# Refining a nanobody against a Roseitalea DUF2285 protein

The target, a DUF2285 domain-containing protein from Roseitalea: MRAYRDLAPTDEMLTGYDRRCFKLYIMLIDADDAGVPWDDSYPHLFDEPIGAHRQQAERRHRSHLHRARWMTAAGYRQLL

The starting binder, a 116-residue nanobody: QVQLQESGGGLVQPGGSLRLSCAASGDTFRIAGIGWYRQSPGKQRELVATITRGGTTIHVYSVKGRFTISRENAKNAWYLQMNSLKPEDTGVYYCHAWLYGAPDSWGQGTQVTVSS

The site is largely helical. The target's Phe22, Ile26, Met27 and Ile29 form a hydrophobic patch, accompanied by positively charged Lys23, negatively charged Asp30 and Asp33, and polar Thr72. The nanobody meets this surface with all three binding loops, CDR1 to CDR3, and with framework residue Leu47. Its Arg53 forms a salt bridge with target Asp30, and its Asp104 forms one with target Lys23.

All structures and binding outcomes here come from computation rather than experiment. Residues are numbered sequentially along each chain, without an antibody numbering scheme. Each mutant is built on and compared with the current lead, the best design so far, and its changes carry forward only if it ranks better.

## The loops around target Lys23, Ile26 and Asp30

G33I+D104V ranks far worse than the starting design. In that design, binder Gly33 only grazes target Ile26, while binder Asp104 pairs with target Lys23. The mutant has no reliable predicted pose, so any explanation is an inference. Valine cannot keep the salt bridge, and isoleucine may be too bulky for the space a glycine occupies.

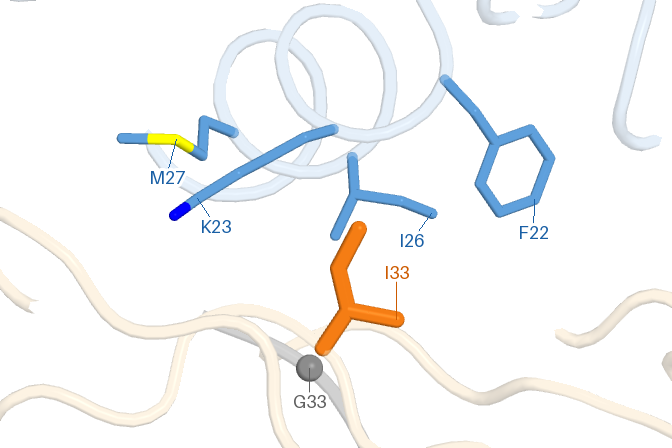
G33I overlaid on the earlier pose near target Phe22, Lys23, Ile26 and Met27, with the old side chain gray, the new one orange and target residues blue. In every panel, a dashed line is a polar contact in that particular model; only those that persist from model to model count as bonds in the text.

With L99Y, computed binding drops sharply. Binder Leu99 hydrogen-bonds to target Lys23 through its backbone, which tyrosine could in principle also do, yet the mutant cannot be placed with confidence. The contacts do not explain the loss, though the larger ring might disturb the shape of CDR3.

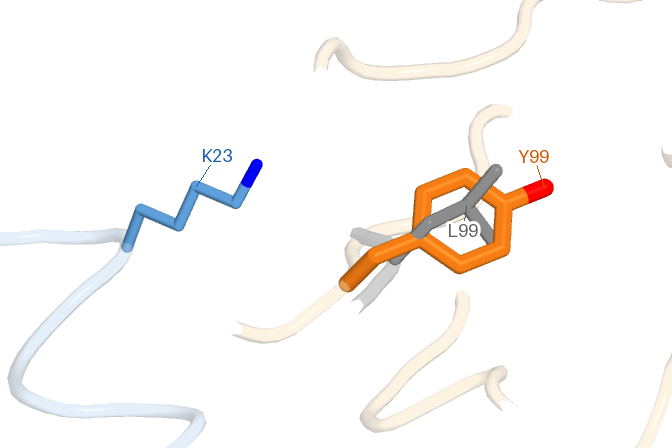
L99Y overlaid on the earlier pose beside target Lys23.

T50I+G54F ranks worse. Both positions lie in CDR2, where Thr50 brushes target Phe22 and Ile26, and Gly54 skims target Asp30 and Asp33. The new contacts are uncertain. A phenyl ring is plausibly a poor neighbor for two acidic groups, but the isoleucine could also be responsible.

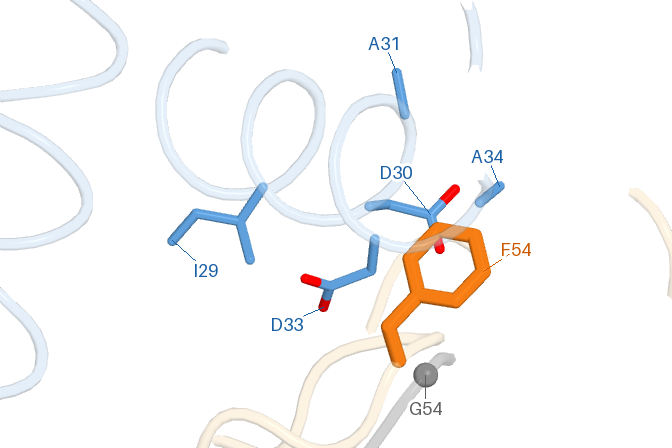
G54F overlaid on the earlier pose near target Ile29, Asp30, Asp33 and Ala34.

A32N+T50M sends computed binding far down. Binder Ala32, in CDR1, rests its methyl group against target Asp30, and binder Thr50 sits at the edge of the hydrophobic patch. Both replacements are larger, so crowding is one possible cause, although there is no dependable pose to confirm it.

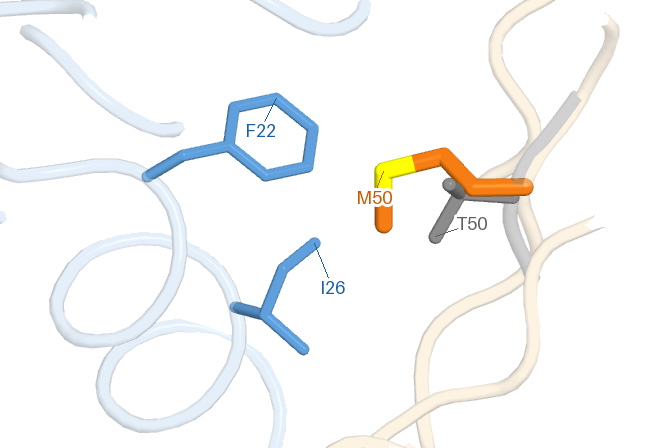
T50M overlaid on the earlier pose near target Phe22 and Ile26.

A32D+Y100L also ranks far worse. Binder Tyr100 lies against target Met27 and Asp30, hydrogen-bonding to Asp30 and to the backbone of Met27. A leucine side chain can make neither bond, and an aspartate at binder position 32 would put a negative charge beside the target's Asp30. Either could hurt, but the mutant's placement is unresolved. The starting design remains the current lead.

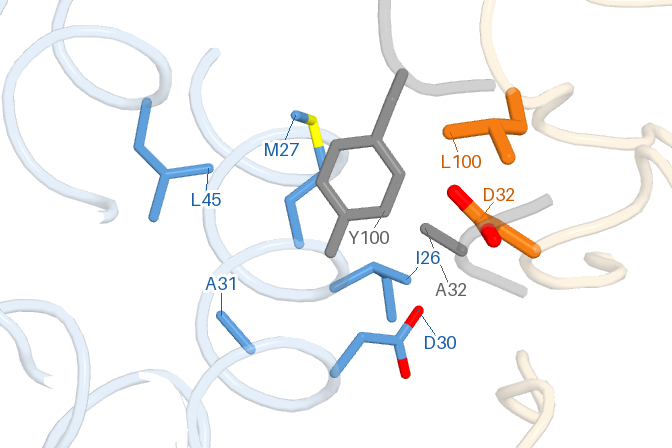
A32D+Y100L with target Ile26, Met27, Asp30, Ala31 and Leu45.

## The hydrophobic patch and its charged border

W98M ranks better and becomes the current lead. In CDR3, Met98 contacts the same target residues as the tryptophan it replaces: Phe22, Lys23 and Ile26. Elsewhere, binder Thr50, Val60 and Tyr100 gain contacts with target Ile26, Leu80 and Leu45, respectively, while binder Thr52 eases away from target Ile29. Because this change comes alone, the gain belongs to it. A slimmer, flexible side chain may cover the same hydrophobic surface while letting the nanobody settle more comfortably.

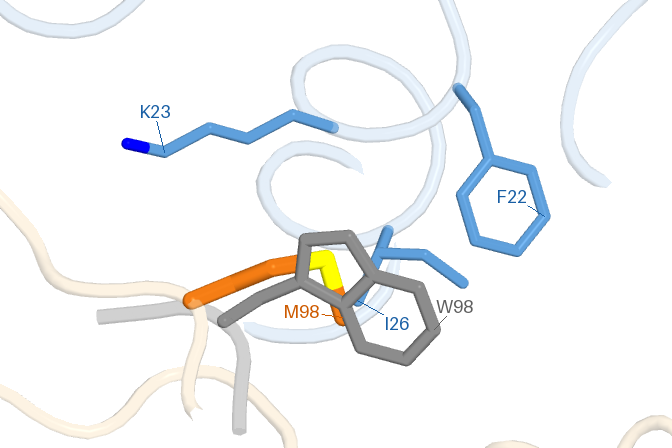
W98M with target Phe22, Lys23 and Ile26.

Computed binding goes up with T52I+I58V, and both changes carry forward. Binder Thr52 only skims the target, whereas Ile52 presses against target Ile26, Ile29 and Asp30. Binder Val58 keeps the contact with target Thr72 but loses the one with Phe22, and the contacts just gained by binder Thr50, Val60 and Tyr100 recede. Replacing a hydroxyl with more hydrocarbon beside two target isoleucines is a likely benefit, though this mutant cannot separate the two changes.

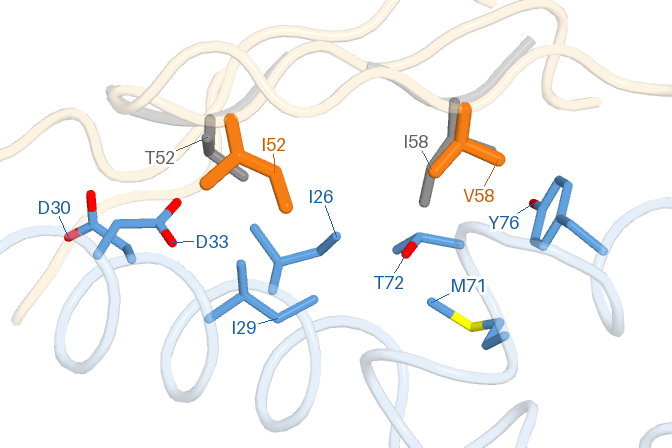
T52I+I58V with target Ile26, Ile29, Asp30, Thr72 and Tyr76.

R53K+D104T ranks far below the current lead. The changes affect both salt bridges, from binder Arg53 to target Asp30 and from binder Asp104 to target Lys23, and no convincing pose emerges. Lysine keeps the positive charge but lacks arginine's broad hydrogen-bonding group, while threonine gives up the negative charge altogether. Either difference may matter.

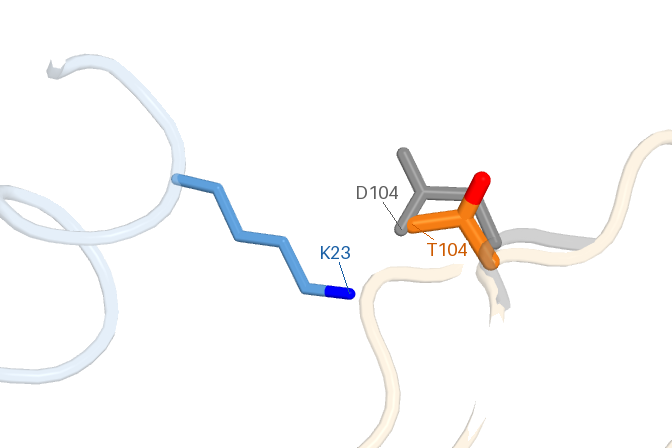
D104T overlaid on the earlier pose beside target Lys23.

For I52T+Y100F, computed binding falls steeply. Back as threonine, binder residue 52 loses its close fit against target Ile26, Ile29 and Asp30. Binder Phe100 still meets target Met27 and reaches target His44, but it lacks tyrosine's hydroxyl and loses both the hydrogen bond and the packing with Asp30. New contacts from binder Thr50 to target Ile26 and from binder Thr56 to target Ile29 apparently do not make up for these losses.

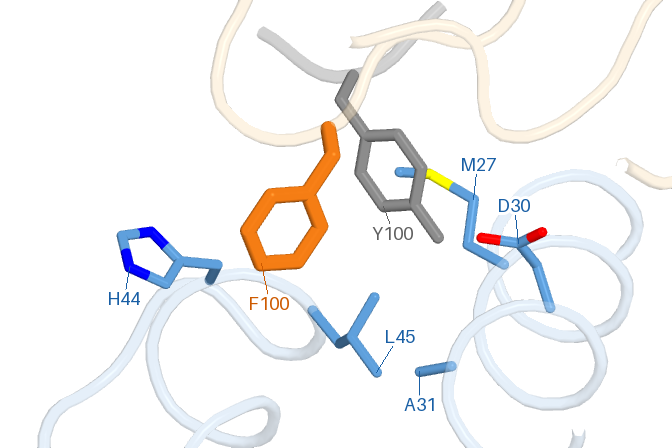
Y100F with target Met27, Asp30, His44 and Leu45.

T50F+D104Y ranks much worse. One aromatic ring replaces binder Thr50, in light contact with target Phe22 and Ile26, and another replaces the acidic partner of target Lys23. With the bound arrangement uncertain, crowding and the missing salt bridge are both candidate causes.

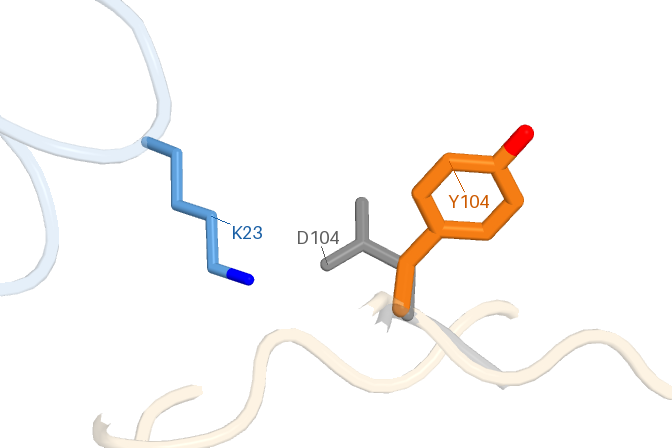
D104Y overlaid on the earlier pose beside target Lys23.

## CDR1 and the surroundings of target Ile26

F29S+G33A raises computed binding, and this mutant takes over as the current lead. Binder residue 29 makes no lasting target contact as either phenylalanine or serine, and binder Ala33 only grazes target Ile26, as glycine does. The contacts therefore leave the gain unexplained. Alanine might steady the backbone without the bulk of the isoleucine tried earlier, but the serine could equally contribute.

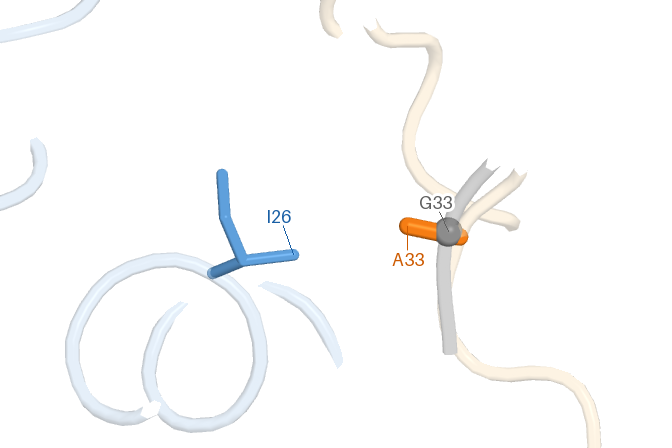
G33A beside target Ile26.

A32T+T50S ranks far worse. In the current lead, binder Ala32 fits against target Met27 and Asp30, whereas Thr32 keeps only the Asp30 contact. Binder Ser50 loses threonine's light touch on target Phe22 and Ile26. Although unchanged, binder Tyr100 also loses its packing with Met27 and Asp30 and its hydrogen bond to the latter. A branched residue at position 32 may displace it, which is a reason to inspect contacts beyond the changed positions.

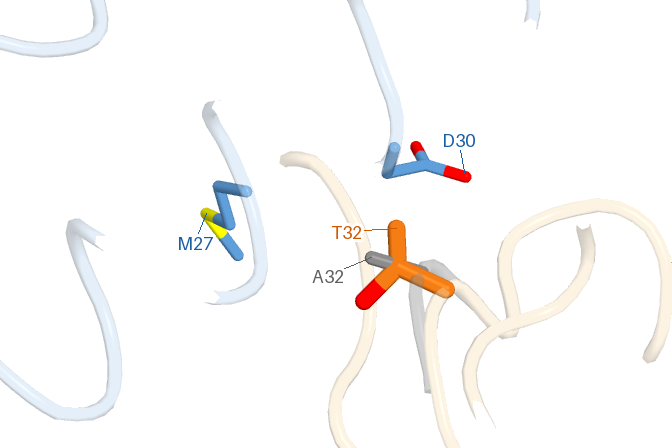
A32T with target Met27 and Asp30.

Computed binding goes far down with T57Q+M98D. Binder Thr57 has only a glancing contact with target Thr72, while binder Met98 covers target Phe22, Lys23 and Ile26. The mutant yields no trustworthy pose. Burying a charged aspartate against this mostly hydrophobic surface is the likelier problem, even with a lysine nearby, but the glutamine is not tested separately.

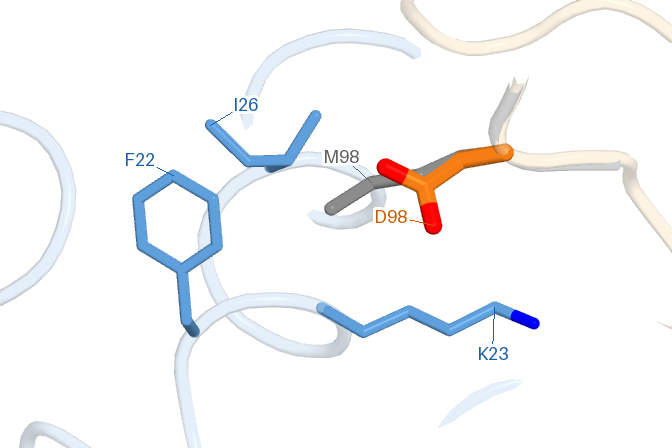
M98D overlaid on the earlier pose near target Phe22, Lys23 and Ile26.

T50S+I52V ranks worse than the current lead. Each change removes one carbon. Binder Val52 still contacts target Ile26, Ile29 and Asp30, while binder Ser50 brushes target Phe22 but no longer reaches Ile26. The smaller side chains probably fill the interface less completely, even though their partners are nearly the same.

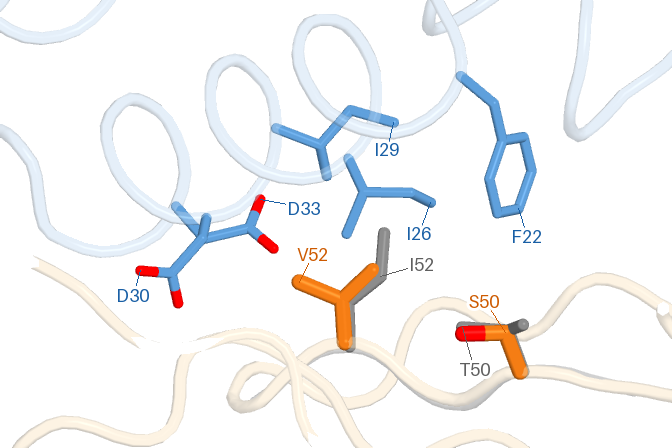
T50S+I52V with target Phe22, Ile26, Ile29, Asp30 and Asp33.

## CDR2 and CDR3, from target Thr72 to Lys23

With T56F+H59V, computed binding drops a long way. Binder Phe56 contacts target Thr72 just as threonine does, and binder Val59 loses histidine's faint contact with target Tyr76. Binder Tyr61 and Asp104 gain packing with target Leu80 and Lys23, respectively, but binder Ile52 loses target Ile29 and Asp30, and binder Val58 loses Thr72. The pattern suggests that CDR2 shifts out of its close fit.

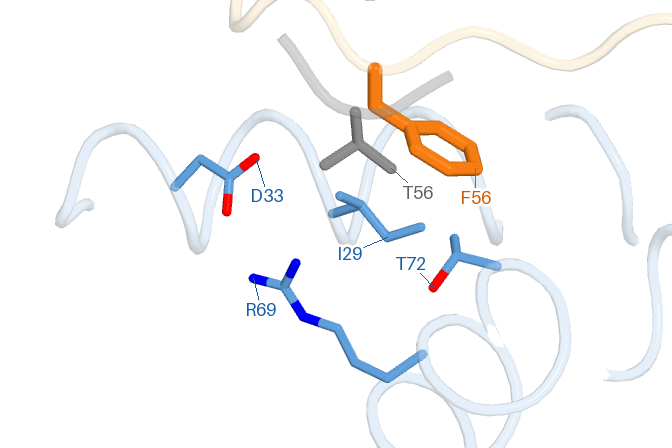
T56F with target Ile29, Asp33, Arg69 and Thr72.

Y100H+D104T ranks far worse. Binder Tyr100 lies against target Met27 and hydrogen-bonds to target Asp30, a distance the shorter histidine may not span. Threonine, meanwhile, cannot replace the salt bridge from binder Asp104 to target Lys23. The mutant's pose is too uncertain to show which matters more.

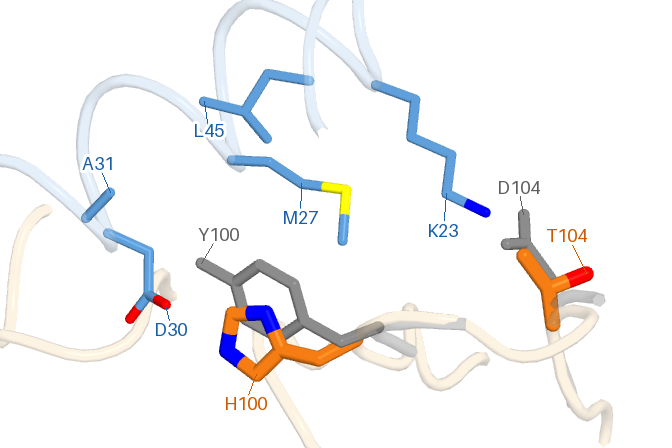
Y100H+D104T overlaid on the earlier pose near target Lys23, Met27 and Asp30.

H59M+Y100R ranks better, and both changes join the current lead. Binder Met59, like histidine, hardly reaches target Tyr76. Binder Arg100 keeps the contact with target Met27 and replaces tyrosine's packing and hydrogen bond at target Asp30 with a salt bridge. Arginine seems well suited here, with a long stem to lie along the methionine and a positive tip for the aspartate. Leucine, phenylalanine and histidine lack that combination of reach and hydrogen bonding. Still, a contribution from Met59 cannot be excluded.

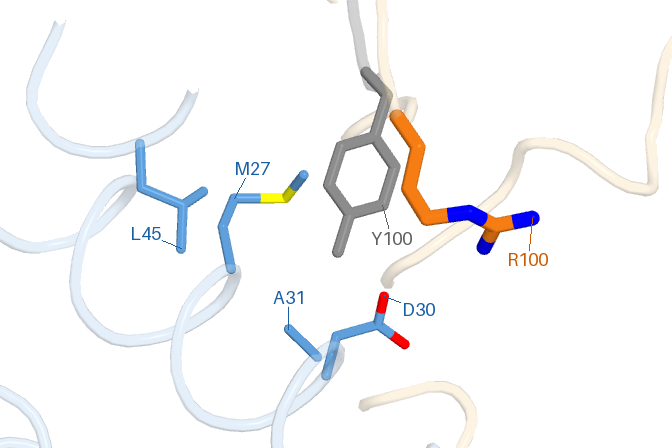
Y100R with target Met27, Asp30, Ala31 and Leu45.

I52T+D104S lowers computed binding greatly, so the current lead stands. The mutant gives up both the isoleucine that fits against target Ile26, Ile29 and Asp30 and the charge that pairs with target Lys23. It cannot be positioned reliably, and both losses plausibly contribute.

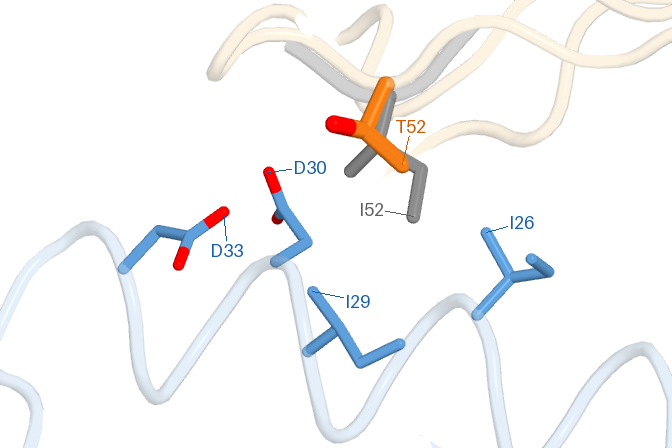
I52T overlaid on the earlier pose near target Ile26, Ile29, Asp30 and Asp33.

## The whole interface

The best design carries F29S+G33A+T52I+I58V+H59M+W98M+Y100R. It ranks far better than the starting nanobody, and its interface is predicted with confidence.

Its sequence: QVQLQESGGGLVQPGGSLRLSCAASGDTSRIAAIGWYRQSPGKQRELVATIIRGGTTVMVYSVKGRFTISRENAKNAWYLQMNSLKPEDTGVYYCHAMLRGAPDSWGQGTQVTVSS

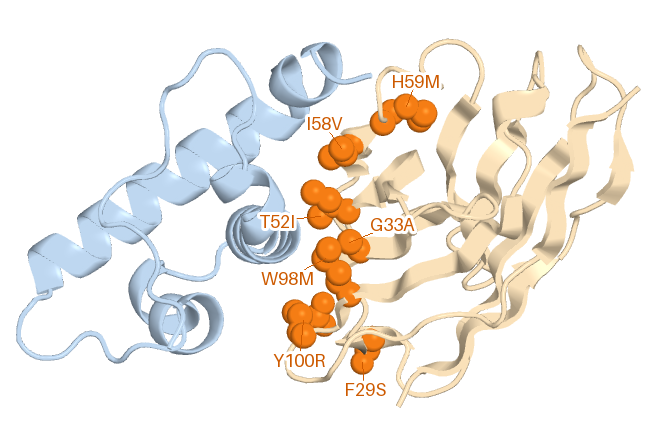
The final complex, with the target pale blue, the binder pale orange and the side chains that differ from the start as orange spheres.

The predictions favor a binder that covers the target's hydrophobic patch with medium-sized nonpolar side chains. Binder Met98 lies over target Phe22, Lys23 and Ile26, and it is the only improvement shown in isolation. Binder Ile52 meets target Ile26, Ile29 and Asp30, while binder Leu47 adds a contact with Phe22. To one side, binder Thr56 and Val58 rest on target Thr72, and binder Val58 and Val60 on target Tyr76. The nanobody's Tyr61 lies against target Arg77 and Leu80, and both it and neighboring Ser62 form backbone hydrogen bonds with Leu80.

Around the patch, the predictions favor complementary charges: binder Arg53 and Arg100 for target Asp30, and binder Asp104 for target Lys23. Every mutant that replaces Asp104 ranks far worse, although each also carries a second change. With the same caveat, the binder does best with small residues close to the target, namely alanine at 32 and 33, threonine at 50 and 56, and glycine at 54.

For better predicted binding, avoid adding bulk at those positions, trimming Thr50 or Ile52, or putting tyrosine at 99. The rankings also argue against aspartate at 32 or 98, a neutral residue at 104, and a side chain at 100 that cannot reach the target's Asp30 with a hydrogen bond or a positive charge.